# Reshaping a minibinder against a GreA/GreB domain protein

The starting design is a helical minibinder of 92 residues. It rests its first and fourth helices and nearby loops against the target, a transcription elongation factor GreA/GreB C-terminal domain-containing protein.

Target sequence: MNTTTYLSKKGFKELHKQINELEIREKALSAELRDIGRAKSRDDKLRRSDIIMNLENVHGKLTEKRTALKTAKPLPRKRDRLRIAIGSVVDLIDQQGQLFRYTLVDSLEADPSDGRISVDSPLGQSLLNRHATETISLGLGRTTRRLQVVGVH

Starting design: GITLREAVSLLDAVIDRDVSERRMRRNADIVIRYLRRVEREGPSPGLRRQARRLREALADYKAHIDNPDADTSEIDAAYDRFVFQAGLFPPQ

The two are predicted to dock like this:
């Protein structure tokens, strides 16, 4: 029961549309039930029973869809899925738990003390074209260090 | 002076620890001299500062290796600081 439902903007619109259509049908069935009222013929009693059953079905569907609307989350923003490129701001965590924030820039603009690293540096090269949550391997000669990308902006 | 390609190759050799200590010290000295040139003549202030940081970290690592009283933990910490700075230095 830990499944998270993600919906696009279009998906939220469709869910709202479906709820609205069910609300219209609920109103129509409720009005039909009121019009039959205290009808006493056998045919009217059968029709009343059918309307009540249909109304229960509509109420069940409304409950389900309203719950889905209430608990659904928007799909992650496009920037959370972006590949790291020149100009990206990247949050990293090392194996000791230390956090770093770097902006990838051209080598002439690089200054790691201000958080700007060159795309041509070993770290810059290891980050290019990666996504958030990836673990990267920083290669230096034959030595490898691991860092996790925890955010891309 | 040596070329960028030669400096990168020697830096990698120091990082890889795959030569004798005498050879490593010689390679480190050559890389330090190259980095001093980048500190003076690098095309941007950021590159010049990063060259200084890398040179200082390499010199510190070399000093720890040269110190007979340094324990393994101290040498490893100096190596880690040096390698971190090397990861931030772009080849020119």
């Amino acid at each position: 029961m830990n499944t998270t439902t993600y919906l696009s903007k279009k998906g939220f619109k469709e869910l709202h549309k479906q709820i609205n259509e069910l609300e219209i049908r609920e109103k129509a069935l409720s009005a039909e039930l009121r019009d039959i009222g205290r009808a006493k013929s056998r045919d009217d009693k059968l029709r009343r029973s059918d309307i009540i059953m249909n109304l229960e079905n509509v109420h069940g569907k409304l409950t389900e869809k309203r719950t889905a609307l209430k608990t659904a989350k928007p799909l992650p923003r496009k920037r959370d899925r972006l590949r790291i490129a020149i100009g990206s701001v990247v949050d990293l965590i090392d194996q000791q738990g230390q956090l770093f924030r770097y902006t990838l820039v051209d080598s002439l603009e690089a200054d790691p003390s201000d958080g700007r690293i060159s795309v041509d540096s070993p770290l810059g090269q290891s980050l290019l074209n990666r996504h958030a949550t990836e673990t990267i391997s920083l290669g230096l000669g034959r030595t490898t260090r691991r860092l996790q990308v925890v955010g891309v902006h | 002076g040596i070329t960028l390609r030669e400096a990168v190759s020697l830096l990698d050799a120091v990082i890889d620890r795959d030569v004798s200590e005498r050879r490593m010290r010689r390679n480190a000295d050559i890389v330090i001299r190259y980095l001093r040139r980048v500190e003076r003549e690098g095309p941007s202030p950021g590159l010049r500062r990063q060259a200084r940081r890398l040179r200082e970290a390499l010199a510190d690592y070399k000093a720890h290796i040269d110190n007979p009283d340094a324990d393994t933990s101290e040498i490893d910490a100096a190596y880690d600081r040096f390698v971190f700075q090397a990861g931030l230095f772009p080849p020119q």

Below, residues numbered 100 or higher are the target's, and the rest are the binder's. Helix 1 meets the target's Leu140 to Arg142, with Asp16 forming a salt bridge to Arg142. Helix 4 lays nonpolar side chains against Phe100, Pro112 and Leu140, and pairs Asp80 with Arg145.

Nothing here is measured in a lab: structures are computed, and each effect is judged from the predicted interface. Each step is compared with the baseline, the best design so far.

## Step 1: Q50R, E56R, F89H

Gln50 rests on the target's Pro112, Glu56 has no steady partner, and Phe89 grazes Ser121 and Pro122. What do two arginines and a histidine do here?

Result: The variant is far less likely to bind, by the model, and is dropped. It cannot be placed reliably, so contacts offer no explanation.

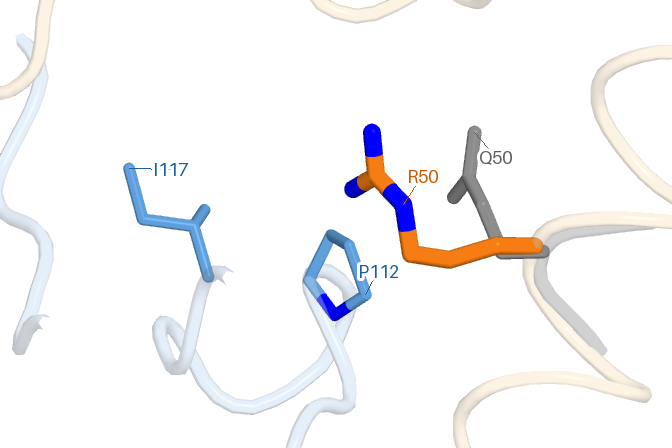
Q50R overlaid on the baseline pose near Pro112 and Ile117, with the old side chain gray, the new one orange and target residues blue. These views use one predicted model apiece and draw its polar contacts as dashes; the text counts only contacts that most of the models share.

## Step 2: A70F, R81E, F89V

Neither Ala70 nor Arg81 steadily contacts the target, while Phe89 skims it from the loop after helix 4. What comes of reversing a charge and resizing two nonpolar side chains?

Result: The replacements are predicted to be highly beneficial and form the new baseline. Glu81 makes a salt bridge with Arg145, Val89 brushes Pro112, Ser121 and Pro122, and Phe70 finds no partner. The binder shifts, bringing Leu4 and Val8 onto Leu140 in place of Ile15. This reseating may explain the gain, but no single replacement can be credited.

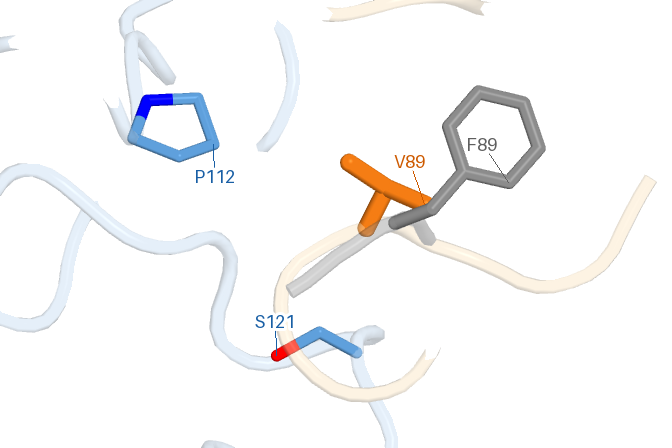
F89V beside the target's Pro112 and Ser121.

## Step 3: S44D, D80S

Loop residue Ser44 lies against Pro112. Asp80 hydrogen-bonds to Thr143 and pairs with Arg145. Can serine and aspartate trade places?

Result: The swap is predicted to weaken binding greatly, and the baseline stands. No dependable pose emerges. Losing a salt bridge and putting a charge beside a nonpolar proline could both be costly.

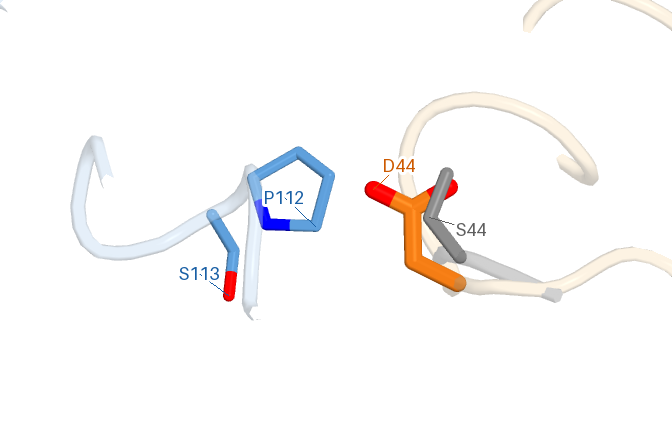
S44D overlaid on the baseline pose near the target's Pro112 and Ser113.

## Step 4: Y79S, E81R, V89D

Tyr79 lies along Arg142 and Thr143, hydrogen-bonding to the backbone of Arg142. Glu81 pairs with Arg145, and Val89 makes only glancing contacts. How do serine, arginine and aspartate compare?

Result: Predicted to be strongly deleterious, the set is discarded. The model finds no convincing placement. Removing the tyrosine ring and its hydrogen bond is one plausible cause.

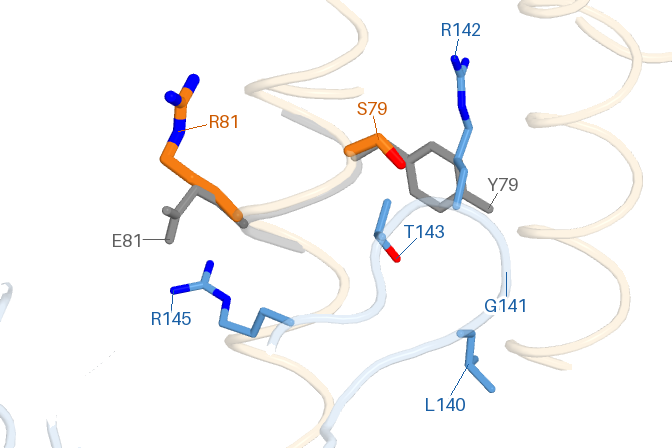
Y79S and E81R with the target's Leu140 to Thr143 and Arg145.

## Step 5: D16E, S44W, D80E

Asp16 pairs with Arg142, Ser44 touches Pro112, and Asp80 holds Thr143 and Arg145. What happens when all three grow without changing charge?

Result: Binding is predicted to weaken, so the baseline stays. Glu16 keeps the salt bridge and Trp44 still meets Pro112, but Glu80 hardly engages its partners, and Tyr79 loses its hydrogen bond. Side-chain length may therefore matter at position 80, alongside charge.

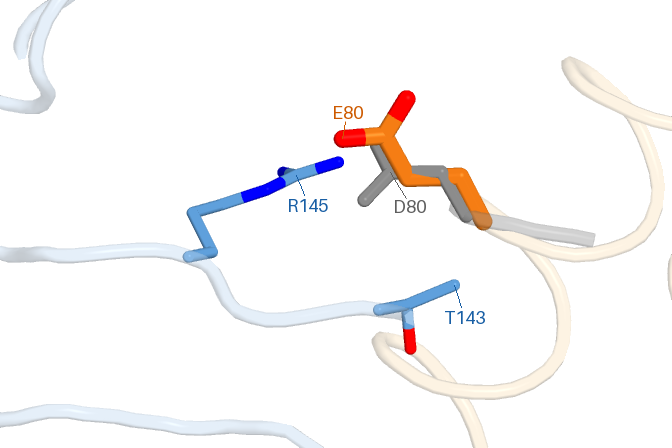
D80E with the target's Thr143 and Arg145.

## Step 6: S44L, G87M, L88I

Ser44 touches Pro112. On helix 4, Gly87 shares a backbone hydrogen bond with Leu123, and Leu88 nestles among Pro112, Ile117 and Leu123. How does this nonpolar set fare?

Result: By the model, it is less likely to bind and is not kept. Leu44 stays on Pro112, and Met87 adds contacts with Pro122, Leu138 and Leu140. However, Ile88 misses Ile117 and Tyr79 loses its hydrogen bond, which may outweigh those additions.

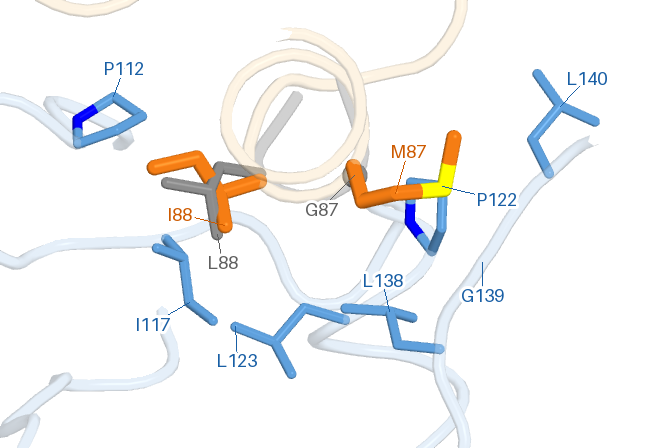
G87M and L88I among the target's Pro112, Ile117, Pro122, Leu123, Leu138 and Leu140.

## Step 7: R5L, E81L

Arg5 on helix 1 only grazes Leu140, while Glu81 pairs with Arg145. What if both charged residues become leucine?

Result: The pair is predicted to be deleterious and is set aside. Leu5 settles against Leu140, but Leu81 has no steady partner. Asp80 and Val83 also let go of Thr143, suggesting that helix 4 sits less well.

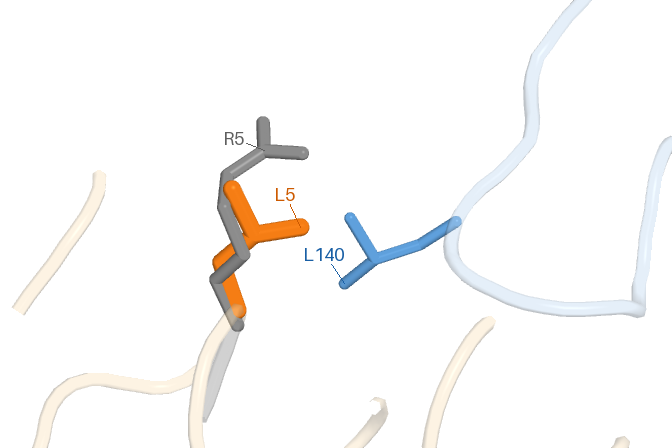
R5L beside the target's Leu140.

## Step 8: V8F, I15Y, P91F

Val8 leans on Leu140 and Ile15 on Arg142, while Pro91 in the tail skims Asp120 and Pro122. What do three aromatic rings change?

Result: The model makes binding much less likely, leaving the baseline unchanged. Phe8 and Tyr15 keep the same partners, Phe91 has none, Leu88 gains Tyr102, and Val83 loses Thr143. These modest changes do not explain so large an effect.

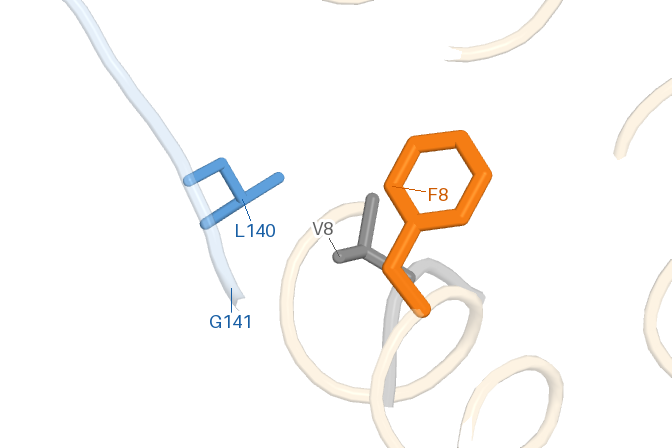
V8F near the target's Leu140 and Gly141.

## Step 9: D18S, G87F

Loop residue Asp18 has no steady contact in this baseline, and Gly87 meets Leu123 through its backbone alone. What follows from serine and phenylalanine here?

Result: Together they are predicted to strengthen binding greatly, and both enter the baseline. Ser18 remains free of the target. Phe87 keeps the backbone bond and spreads over Pro122, Leu138, Gly139 and Leu140. Its ring plausibly buries nonpolar surface that glycine leaves uncovered, although neither replacement is tested alone.

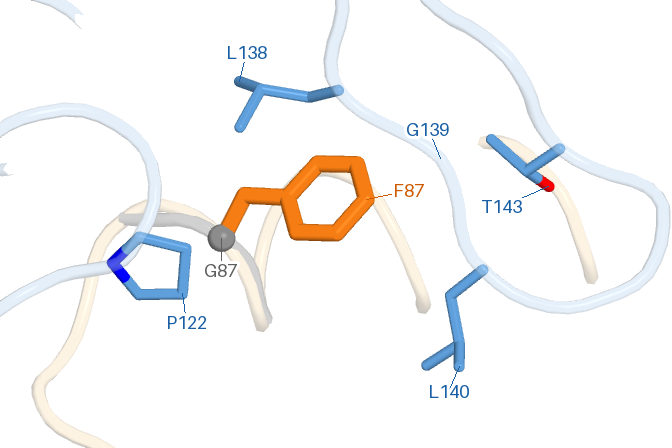
G87F with the target's Pro122, Leu138, Gly139, Leu140 and Thr143.

## Step 10: R5Q, E81R

Arg5 now rests against Leu140, and Glu81 still pairs with Arg145. What is the effect of removing one charge and reversing the other?

Result: The change is predicted to be neutral, and the baseline is retained. Gln5 only brushes Leu140, and Arg81 has no steady contact. The salt bridge at position 81 thus seems dispensable, as ion pairs exposed to water often are.

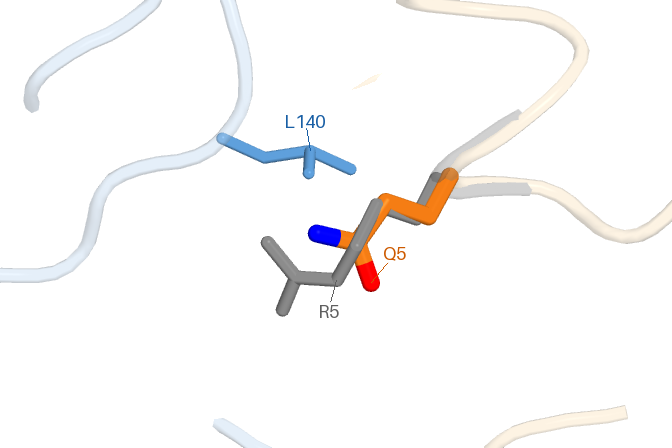
R5Q beside the target's Leu140.

## Step 11: V83H, F84D

On helix 4, Val83 contacts Leu140 and Thr143, and Phe84 lies against Phe100 and Arg145. How do polar side chains fare in their place?

Result: They are predicted to be severely deleterious and are not adopted. The pose is uncertain, but polar groups probably pay heavily for shedding water against leucine and phenylalanine.

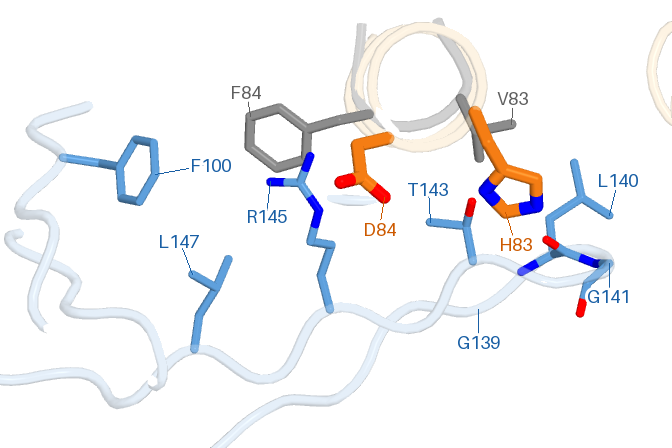
V83H and F84D overlaid on the baseline pose near the target's Phe100, Leu140, Thr143 and Arg145.

## Step 12: S18A, D80S, V89H

Ser18 has no partner, Asp80 holds Thr143 and Arg145, and Val89 skims Pro112, Ser121 and Pro122. What do alanine, serine and histidine bring?

Result: Predicted binding weakens sharply, so the baseline holds. Ala18 stays free and His89 leans on Pro112. Ser80 hydrogen-bonds to Arg145 but lacks the salt bridge and the bond to Thr143, and Tyr79 loses its own hydrogen bond. Neutral serine may be a poor substitute for aspartate here.

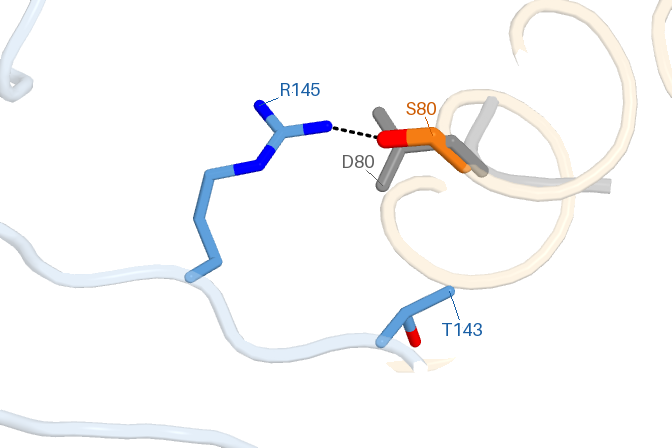
D80S with the target's Thr143 and Arg145.

## Step 13: D12Q, L88I

Asp12 on helix 1 lies against Arg142, while Leu88 fits among Tyr102, Pro112, Ile117 and Leu123. Do an amide and a leucine isomer make a difference?

Result: This variant is far less likely to bind, by the model, and is dropped. Gln12 scarcely reaches Arg142, Ile88 keeps only Pro112, and Asp80 loses its salt bridge. As in step 6, isoleucine reaches fewer partners, perhaps because it branches closer to the backbone.

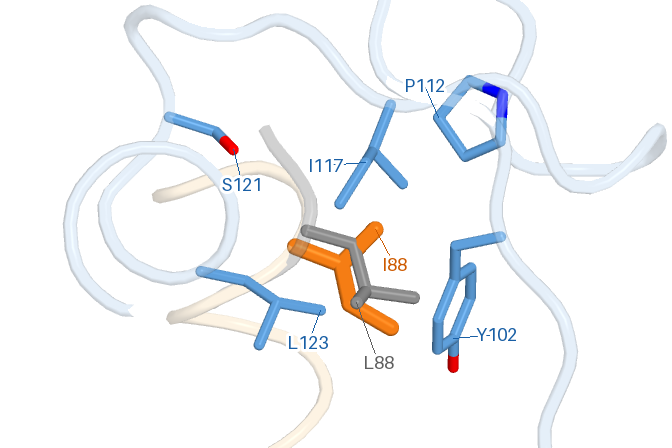
L88I among the target's Tyr102, Pro112, Ile117, Ser121 and Leu123.

## Step 14: V8Q, D16Q, F84I

Val8 touches Leu140, Asp16 pairs with Arg142, and Phe84 meets Phe100 and Arg145. How does the interface respond to two glutamines and an isoleucine?

Result: A strongly deleterious effect is predicted, and the baseline remains. Gln8 contacts Leu140 and Gly141, Gln16 disengages, and Ile84 misses Phe100. Asp12 picks up a salt bridge to Arg142 while Asp80 loses its own to Arg145. The missing aromatic contact and the rearranged charges may both contribute.

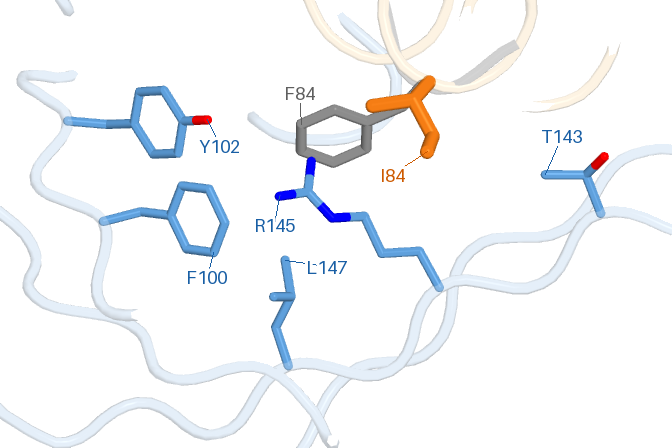
F84I with the target's Phe100, Tyr102, Thr143, Arg145 and Leu147.

## Step 15: Y79L, E81R, F87L

Tyr79 bonds to the Arg142 backbone, Glu81 pairs with Arg145, and Phe87 covers Pro122 and Leu138 to Leu140. What if both rings become leucine and the charge flips?

Result: The set is predicted to weaken binding and is not kept. Leu79 touches Arg142 and Thr143 without the hydrogen bond, Arg81 grazes Arg145, and Leu87 falls short of Leu140. Since E81R is tolerated in step 10, the lost rings are the likelier causes.

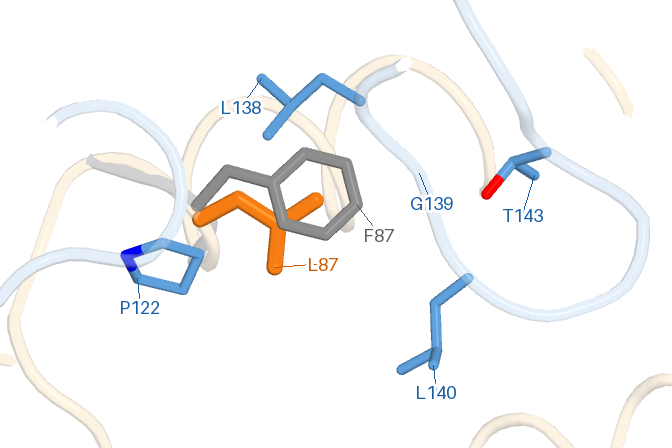
F87L with the target's Pro122, Leu138, Gly139, Leu140 and Thr143.

## Step 16: F87W, L88D

Phe87 and Leu88 cover adjoining nonpolar patches around the target's Pro122 and Leu123. What happens with a larger ring and an acid?

Result: Binding becomes far less likely, by the model, and the baseline stands. No trustworthy pose is found. Burying aspartate near Ile117 and Leu123 is probably costly, and tryptophan's own effect cannot be separated.

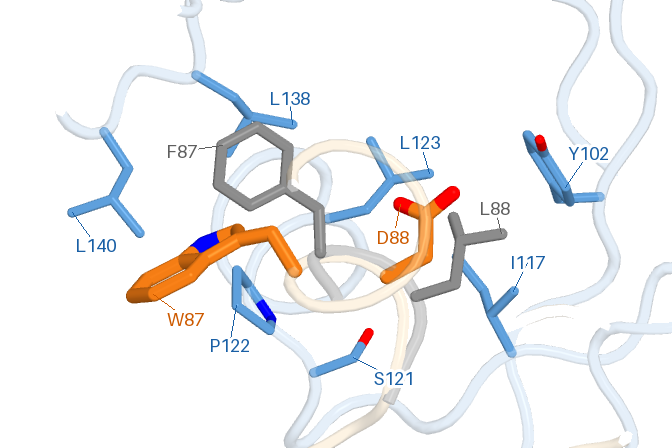
F87W and L88D overlaid on the baseline pose near the target's Tyr102, Ile117, Pro122, Leu123, Leu138 and Leu140.

## Step 17: R5K, Y79F, L88M

Arg5 touches Leu140, Tyr79 bonds to the Arg142 backbone, and Leu88 contacts Tyr102, Pro112, Ile117 and Leu123. How do three conservative replacements compare?

Result: They are predicted to be deleterious and are left out. Met88 keeps leucine's partners, Lys5 only skims Leu140, and Phe79 meets Arg142 and Thr143 with no hydroxyl to bond through. Asp80 and Val83 both lose Thr143, hinting that tyrosine may help seat helix 4.

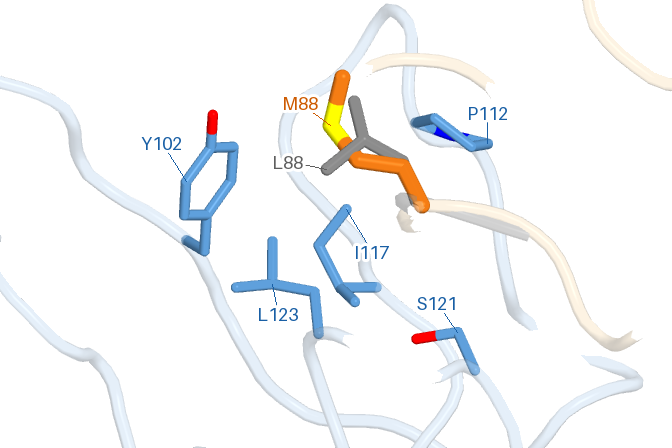
L88M among the target's Tyr102, Pro112, Ile117, Ser121 and Leu123.

## The final design: D18S, A70F, R81E, G87F, F89V

The best design combines steps 2 and 9. Its interface is modelled with confidence, and it is predicted to be far more likely to bind than the starting design.

Final sequence: GITLREAVSLLDAVIDRSVSERRMRRNADIVIRYLRRVEREGPSPGLRRQARRLREALADYKAHIDNPDFDTSEIDAAYDEFVFQAFLVPPQ

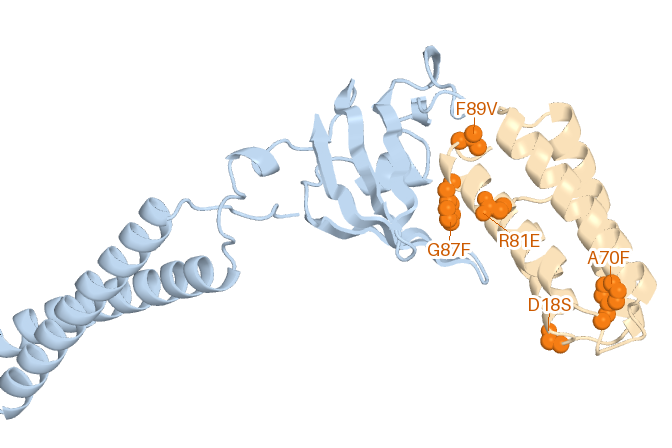
The whole final complex, with the target pale blue, the binder pale orange and side chains that differ from the start as orange spheres.

## What this target wants

The predictions favor a binder whose helix 4 presents a nonpolar face: Val83 against the target's Leu140, an aromatic Phe84 against Phe100, Phe87 across Pro122 and Leu138 to Leu140, and Leu88 reaching Tyr102, Pro112, Ile117 and Leu123. From helix 1, Leu4 and Val8 add cover for Leu140.

Beside that face, they favor well-fitted polar partners for the target's arginines: an acid at position 16 for the Arg142 side chain, tyrosine at 79 for its backbone, and a short aspartate at 80 for Thr143 and Arg145. Position 81 appears to accept either charge.

Because the replacements come in groups, each preference is an inference. With that caution, the predictions argue against polar or charged residues at 83, 84 and 88, isoleucine at 88, serine or glutamate at 80, and removing the rings at 79, 84 and 87.